A glutamate on one helix was the most distinctive residue of this site, a negative charge at the edge of a patch rich in alanine and valine. The target was 5-carboxymethyl-2-hydroxymuconate isomerase from Streptomycetaceae, and the binder was a nanobody, numbered here sequentially rather than by an antibody scheme. All structures and binding effects were computed; nothing was measured.

Target sequence: MPHTTVEYSGTLAEALDRPAFGKALHEALVTVAGGRADGCKTRFVRHDDLYIADGSPDRAMVHVEIALLSGRTPEVKRALTEAVLAALRENTAPTPRLEVQFSVDLRDLDRESYARHEEPRTAS

Starting nanobody: QVQLVESGGGLVQAGGSLRLSCAASGRGFSDYSFGWFRQAPGKERDIVAAIFASTGLPYYADSVKGRFTISRDNAKNTVYLQMNSLKPEDTAVYYCNAIKIGEETGKQYSSWGQGTQVTVSS

Co-folded model of the target and the binder:
């Protein structure tokens, strides 16, 4: 059920290994936070029109926003964001011509208002 | 899927050390990420350390950084938690968790050990 959005500078499209990061992200979600693998949904959003800090074209960013149902301890939440930040850096190749800002944020989904339904695959 | 057996818990005085082992049986040990969790009486189960399959990177909760070390030995199919400079607040049941996500199927394979008691006396 975790929903994750990965927003990244288009100048990082070659450096950010999106399949590898997605895999590592989902490993962290299930291992650290107890999420279900089949409920993890991650979307990658490329941005080509950005203004970062002073607007220099040598600036780039990757921002990860994770939404989880409420109820985890502060320790688990901090562990998750730190693990995901480490995985993000590990799966982004060096870009010596860019100054890259990486960030991970986590927000709780309101458990009492969250609704979901799954349509199981019926054809084998 | 793997079966997990923890060992190495016990009673130790503050300042002492213990090494916990999580022996895994079954296929594909190197494909699993592992976590150590602990639960003190009246408290929620909380993360202590983890080691991820895809990156090989360890992670530590702030309360144990510098004192605990997680490691894995693929030849012995075992994950370790070296616990140094133990404190009374480290007293808990420690659990090993193994998780793999099947690359082709997307299925989650998850296993927990039975837990091992660590008691740190002052």
């Amino acid at each position: 059920m975790p929903h994750t959005t990965v927003e990244y500078s288009g100048t990082l499209a070659e450096a950010l290994d999106r399949p590898a990061f997605g895999k590592a992200l989902h490993e962290a979600l299930v291992t650290v936070a107890g999420g279900r693998a089949d409920g993890c949904k991650t979307r990658f959003v490329r941005h080509d029109d950005l203004y970062i800090a002073d607007g220099s074209p040598d600036r780039a960013m990757v921002h990860v926003e994770i939404a989880l149902l409420s109820g985890r301890t502060p320790e688990v939440k901090r562990a998750l964001t730190e693990a995901v930040l480490a995985a993000l850096r590990e799966n982004t190749a060096p870009t010596p011509r860019l100054e890259v800002q990486f960030s991970v944020d986590l927000r709780d989904l309101d458990r009492e208002s969250y609704a979901r339904h799954e349509e199981p695959r019926t054809a084998s | 899927q793997v079966q997990l057996v923890e060992s190495g818990g016990g009673l130790v005085q503050a300042g002492g050390s213990l090494r916990l082992s999580c022996a895994a049986s079954g296929r594909g040990f190197s494909d699993y990420s592992f976590g150590w969790f602990r639960q003190a009486p009246g408290k929620e189960r909380d993360i202590v350390a983890a080691i991820f399959a895809s990156t090989g990177l360890p992670y530590y909760a702030d309360s144990v950084k510098g004192r605990f070390t997680i490691s894995r030995d693929n030849a012995k199919n075992t994950v370790y938690l070296q616990m140094n400079s133990l404190k009374p607040e480290d007293t808990a049941v420690y659990y090993c968790n193994a998780i793999k996500i099947g690359e082709e199927t997307g299925k989650q394979y998850s296993s927990w050990g039975q837990g091992t008691q660590v008691t740190v006396s002052s």

That glutamate, target Glu27, hydrogen-bonded to Ser54 in the binder's CDR2, while binder Phe52 lay across target Ala28, Thr31, Val32 and Ala83. CDR3 reached target Lys23, Val30 and Ala37, and the framework met the stretch from Thr73 to Glu82. Every swap was made in the binder, starting from the incumbent, the best design so far.

Trial 1 changed isoleucine 101 to tyrosine in CDR3, where the isoleucine rested on target Ala37. The variant ranked worse and was dropped. It had no reliable pose, so crowding by the larger ring was only a plausible explanation.

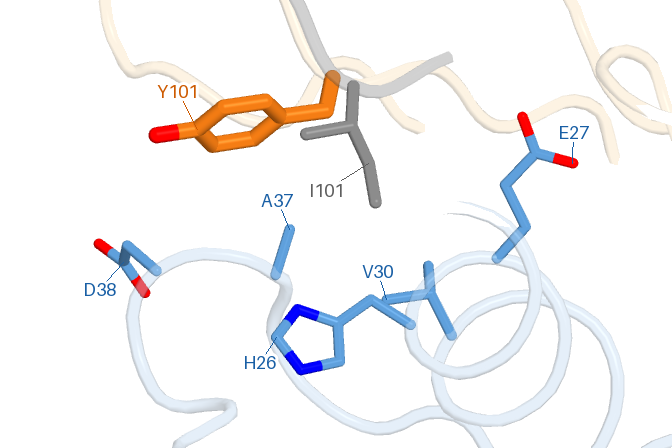
Isoleucine 101 to tyrosine, with the old side chain gray, the new one orange, and target residues including His26, Val30 and Ala37 blue. These views use one predicted model apiece and draw its polar contacts as dashes; the text follows the consensus of the predictions, so the two can differ.

Trial 2 changed threonine 55 to isoleucine in CDR2. The threonine only grazed target Ala24 and Asn91. Predicted binding was stronger, and this became the incumbent. Ile55 settled against target Ala86 and Ala87, and the backbones of binder Gly56 and Leu57 gained hydrogen bonds to target Glu90, although binder Phe52 lost target Ala28. A nonpolar side chain probably suited the alanine methyl groups better than a hydroxyl did.

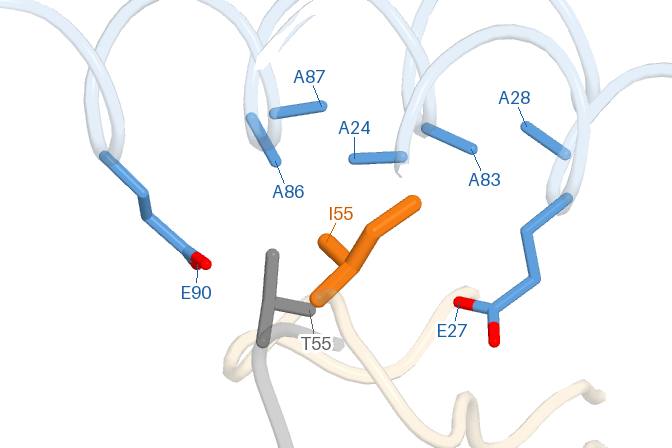
Threonine 55 to isoleucine, with target Ala24, Ala86, Ala87 and Glu90.

Trial 3 changed glutamate 103 to threonine, replacing a CDR3 residue that lay against target Lys23 and formed a salt bridge with it. The ranking hardly moved, so the incumbent stayed. Thr103 merely brushed the lysine, suggesting that the ion pair contributed little.

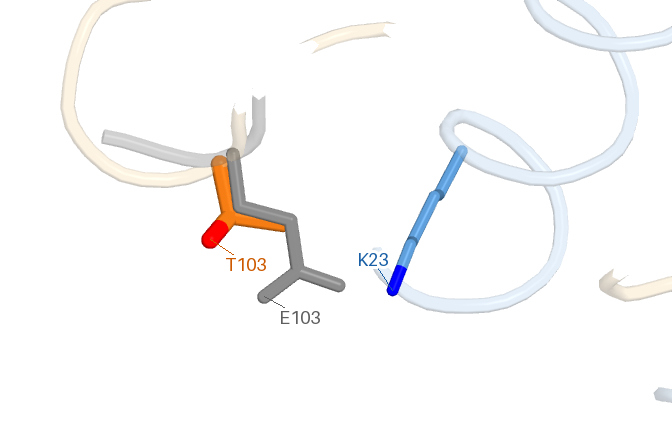
Glutamate 103 to threonine, with target Lys23.

Trial 4 combined serine 33 to asparagine, lysine 100 to arginine and glutamate 103 to serine. Ser33, in CDR1, touched target Thr31 and hydrogen-bonded to Glu27; in CDR3, Lys100 had no consistent partner and Glu103 paired with target Lys23. By the model, this variant was far less likely to bind, and it was discarded. With no dependable pose and three simultaneous swaps, no single one could be blamed.

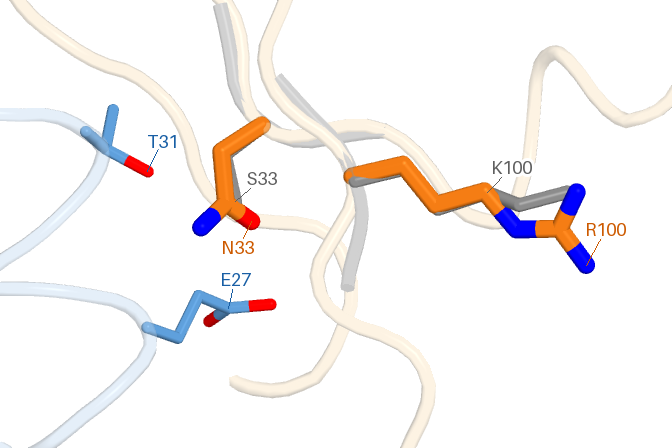
Serine 33 to asparagine and lysine 100 to arginine, overlaid on the earlier design's pose with target Glu27 and Thr31.

Trial 5 changed glutamate 103 to aspartate, shortening the partner of target Lys23. Predicted binding was essentially unchanged, and the glutamate stayed. Asp103 kept the salt bridge without the packing, so the extra methylene seemed dispensable.

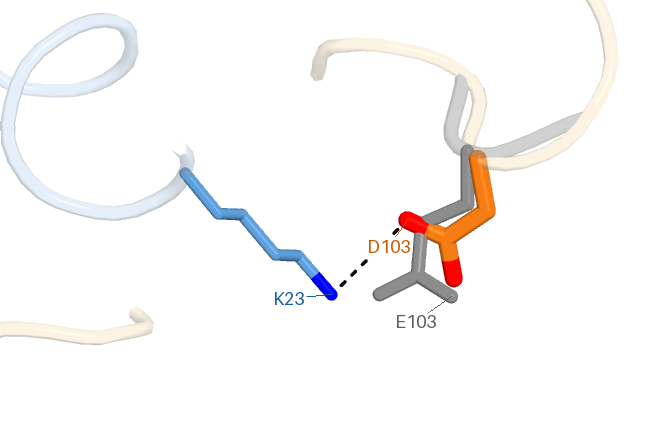
Glutamate 103 to aspartate, with target Lys23.

Trial 6 changed isoleucine 55 to leucine at the contact with target Ala86 and Ala87. The swap was expected to hurt and was not kept. Leu55 touched target Ala24 and Ala87 instead, while binder Phe52, Ser54 and Ala61 lost their respective contacts with target Ala83, Ala24 and Glu75. Since the two side chains are isomers, the position of the branch probably mattered to the fit.

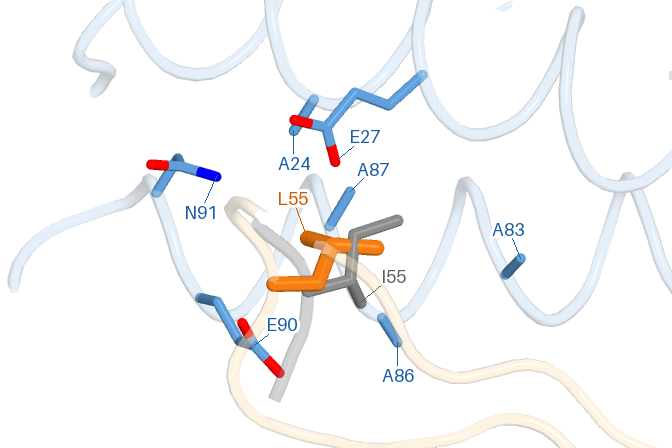
Isoleucine 55 to leucine, with target Ala24, Ala83, Ala86 and Ala87.

Trial 7 changed glutamine 108 to tyrosine in CDR3. The glutamine lay on target Val30 and Ala37 and hydrogen-bonded to the latter's backbone. Predicted binding weakened, leaving the incumbent in place. Tyr108 touched both residues but lacked the hydrogen bond, and some packing elsewhere disappeared. The amide was likely a better partner for that loop's backbone.

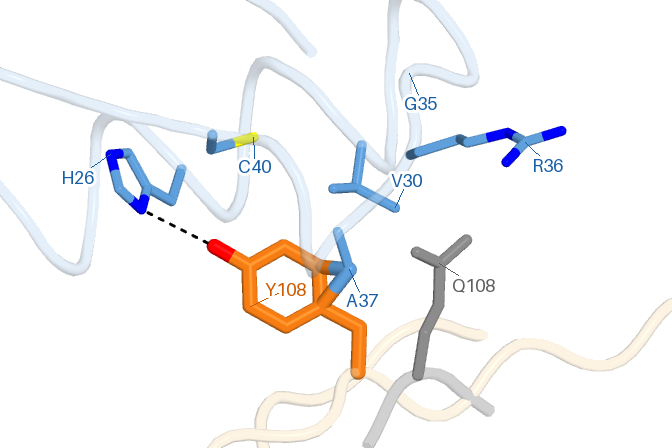
Glutamine 108 to tyrosine, with target Val30, Gly35 and Ala37.

Trial 8 changed tyrosine 59 to phenylalanine in CDR2, where the ring leaned on target Ala79 and Glu82. It ranked about level with the incumbent and was not adopted. Phe59 retained only the alanine contact, and binder Asp46 lost its hold on target Thr73 and Glu75. The hydroxyl apparently offered little net benefit.

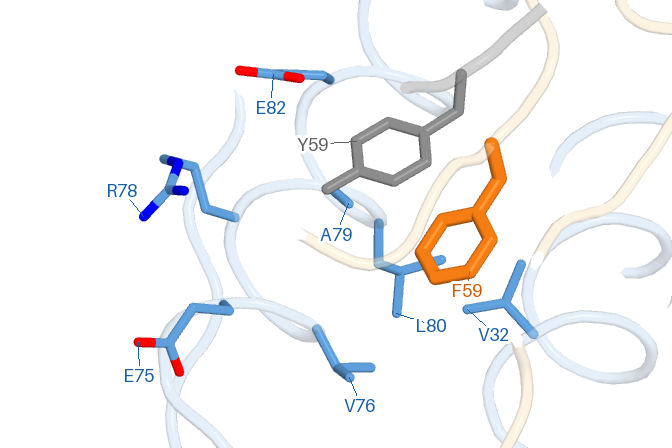
Tyrosine 59 to phenylalanine, with target Ala79 and Glu82.

Trial 9 changed serine 33 to aspartate. The serine touched target Glu27 and Thr31 and hydrogen-bonded to the glutamate. This swap was computed to be highly unfavorable and was rejected. No trustworthy pose emerged, but replacing a hydrogen-bond donor with a negative charge beside the target's carboxylate would plausibly cause repulsion.

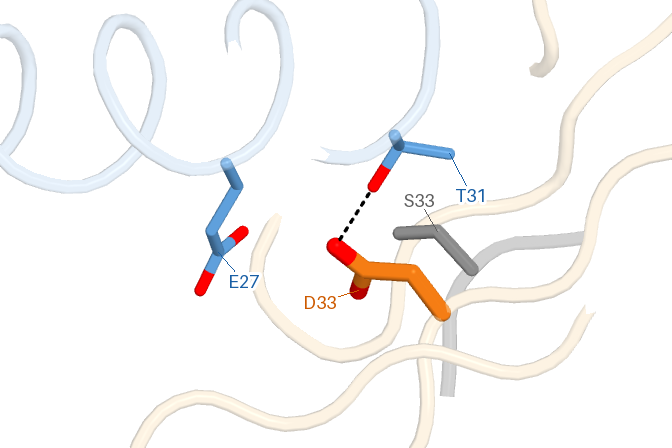
Serine 33 to aspartate, with target Glu27 and Thr31.

Trial 10 changed tyrosine 59 to methionine, again at the contact with target Ala79 and Glu82. Predicted binding was much stronger, giving a new incumbent. Met59 lay on target Ala79 and Ala83. Binder Phe52 gained target Glu27 and Ala28, and binder Asp62 reached target Arg78, though binder Ile47 lost target Val32 and Ala79. Since removing just the hydroxyl had made little difference, a slimmer, nonaromatic chain probably fitted this helix better.

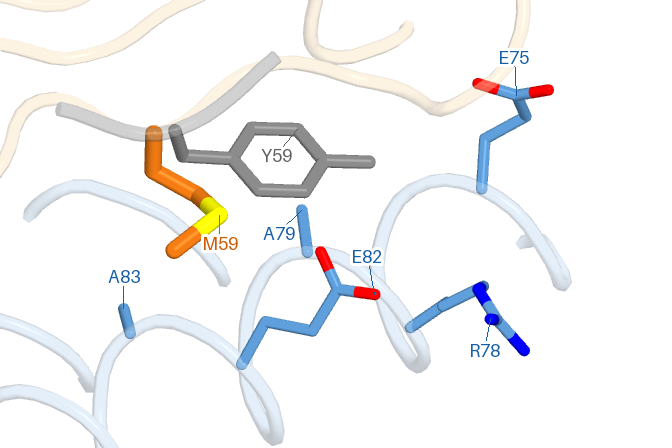
Tyrosine 59 to methionine, with target Ala79, Glu82 and Ala83.

Trial 11 changed isoleucine 99 to threonine at a CDR3 position resting on target Val30. The variant ranked better and took over as incumbent. Thr99 preserved that contact and added a hydrogen bond to target Thr31. Supplying both a methyl and a hydroxyl seemed to suit this mixed surface, even though the new contacts with target Glu27 and Arg78 lapsed.

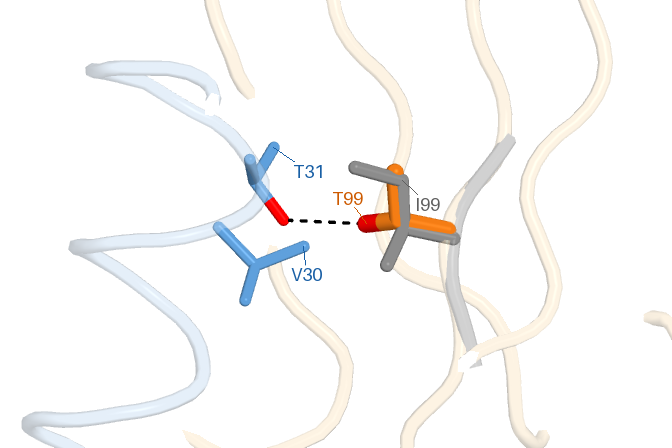
Isoleucine 99 to threonine, with target Val30 and Thr31.

Trial 12 combined glycine 35 to leucine, threonine 99 to tyrosine and glutamine 108 to phenylalanine. The CDR1 glycine skimmed target Thr31; the other two touched target Val30 and hydrogen-bonded to Thr31 and the Ala37 backbone, respectively. The combination ranked far worse and was dropped. It could not be placed reliably. Added bulk and lost hydrogen-bonding groups were possible causes, but the swaps could not be separated.

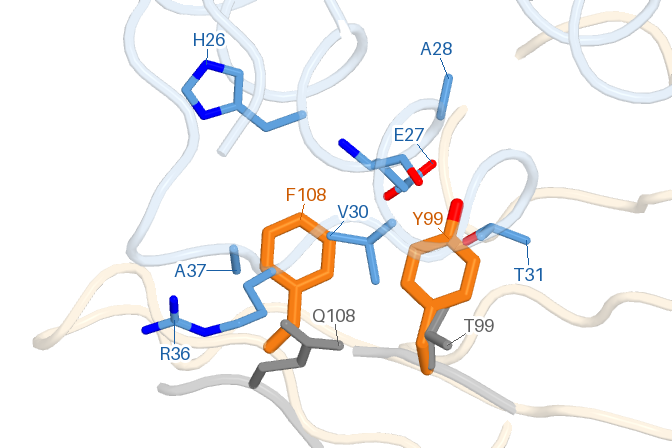
Glutamine 108 to phenylalanine and threonine 99 to tyrosine, overlaid on the earlier design's pose with target Val30, Thr31 and Ala37.

Trial 13 joined alanine 53 to arginine and isoleucine 55 to arginine in CDR2 with asparagine 97 to threonine in CDR3. Ile55 by then covered target Ala24, Ala86 and Ala87, while the alanine and asparagine grazed target Glu27 and Thr31, respectively. Predicted binding was weaker, and the incumbent stood. Arg53 formed a salt bridge with target Glu27 but sat near the positive Lys23. Arg55 only brushed target Glu90, and Thr97 had no stable contact. Repulsion and lost packing may together have outweighed the new bridge.

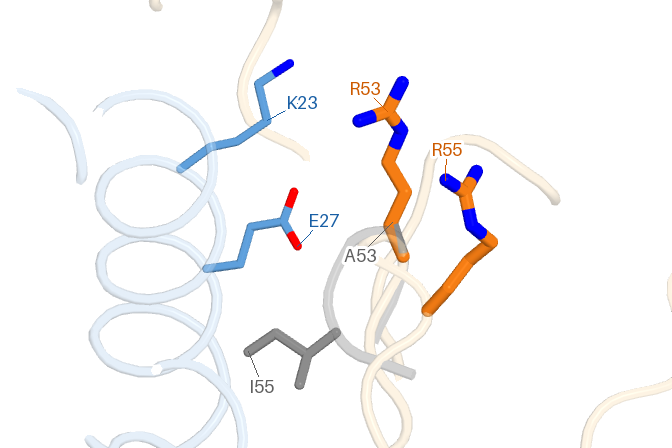
Isoleucine 55 to arginine and alanine 53 to arginine, with target Lys23 and Glu27 and the old binder overlaid on the new pose.

Trial 14 changed serine 33 to threonine; in this incumbent, the serine touched only target Thr31. The swap was computed to be unfavorable, so serine remained. Thr33 kept that contact and hydrogen-bonded to target Glu27, and CDR2 gained some packing, but framework Glu44 and Asp46 lost target Thr73. The extra methyl may have shifted the binder, though these mixed changes gave no clear explanation.

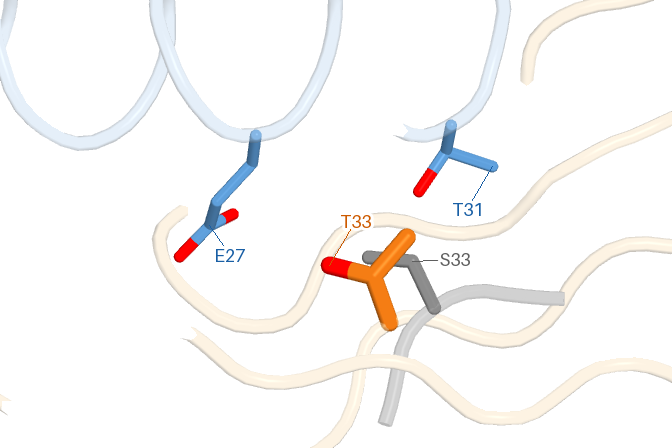
Serine 33 to threonine, with target Glu27 and Thr31.

Trial 15 changed glutamate 103 to serine on its own, removing the charge paired with target Lys23. The model found binding about as likely as before, and the incumbent was retained. Ser103 made no lasting contact, again suggesting an optional salt bridge. This pointed toward the swaps at 33 or 100 as the trouble in trial 4.

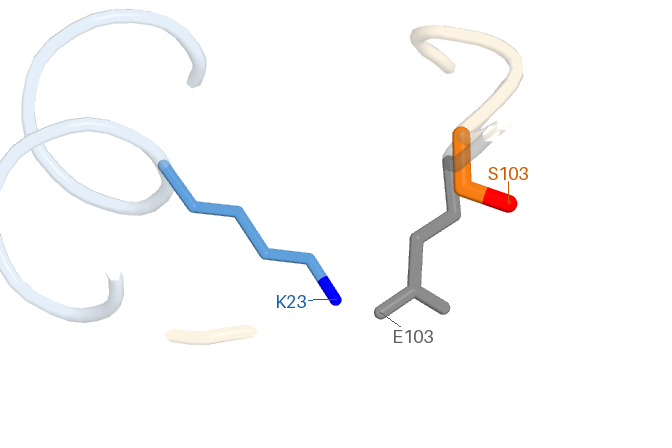
Glutamate 103 to serine, with target Lys23.

Trial 16 combined glycine 56 to methionine, methionine 59 to isoleucine and glycine 106 to tyrosine. Gly56 hydrogen-bonded through its backbone to target Glu90, Met59 now lay on target Glu82 and Ala83, and Gly106 in CDR3 scarcely reached target Ala37. Together the swaps were expected to help, and all were carried forward. Met56 kept the backbone bond and added packing against target Glu90, while Ile59 spanned target Ala79, Glu82 and Ala83. Tyr106 hydrogen-bonded to target His26 and covered Ala37 and Asp38, and binder Gln108 gained a bond to the backbone of target Gly35. Broader coverage probably helped, but no swap could take individual credit.

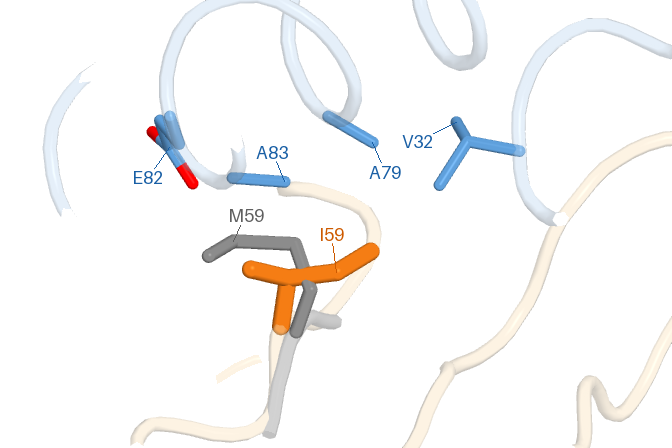
Methionine 59 to isoleucine, with target Val32, Ala79, Glu82 and Ala83.

Trial 17 changed asparagine 97 to threonine alone, at its faint contact with target Thr31. The ranking was much the same, and the asparagine stayed. Thr97 found no regular partner, and the binder's bond to target Gly35 disappeared without evident cost. That made the arginines the likelier problem in trial 13.

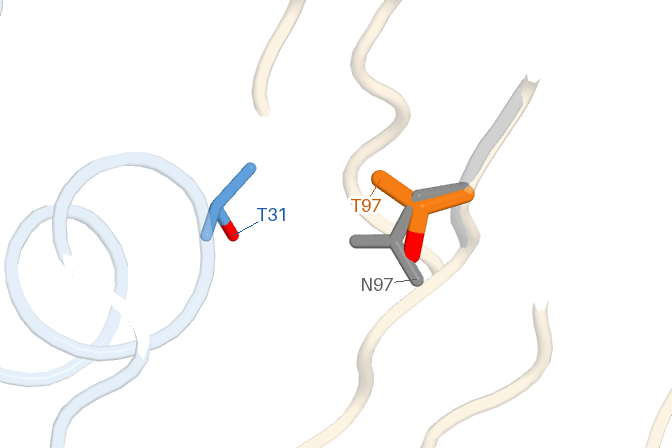
Asparagine 97 to threonine, with target Thr31.

The best design overall came from trial 16. It differed from the start by Ile55, Met56, Ile59, Thr99 and Tyr106, ranked far better, and had a confidently predicted interface.

Final nanobody: QVQLVESGGGLVQAGGSLRLSCAASGRGFSDYSFGWFRQAPGKERDIVAAIFASIMLPIYADSVKGRFTISRDNAKNTVYLQMNSLKPEDTAVYYCNATKIGEETYKQYSSWGQGTQVTVSS

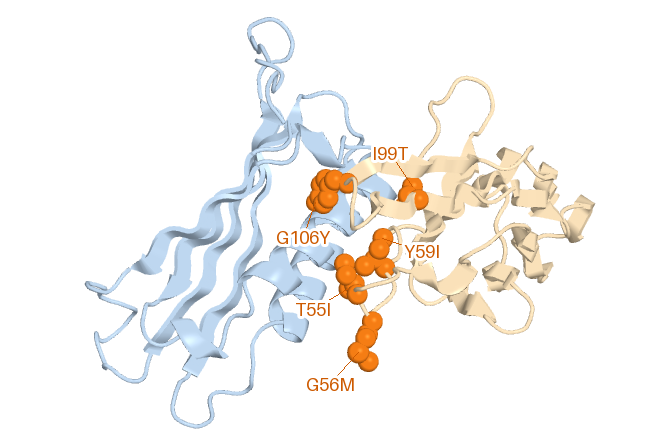
The final complex, with the target pale blue, the binder pale orange and side chains that differ from the start as orange spheres.

The predictions favored a nonpolar CDR2 face over the target's alanine-rich helices, around binder Phe52 and beside framework Ile47, neither of which was varied. Binder position 55 did best with isoleucine. Position 59 favored a nonaromatic hydrophobic chain: methionine alone, or isoleucine within a combination. Polar partners were favored where the target offered hydrogen bonds, with binder Ser33 and the unvaried Ser54 at target Glu27, binder Thr99 at target Thr31, and binder Gln108 at the target's loop backbone. Binder Met56 and Tyr106 extended the interface, but were supported only as part of a group.

The predictions argued against acidic or larger residues at binder position 33, leucine at 55, tyrosine at 101 or 108, paired arginines at 53 and 55, and combined bulk at 35, 99 and 108. They were largely indifferent to threonine at 97 and to the salt bridge with target Lys23.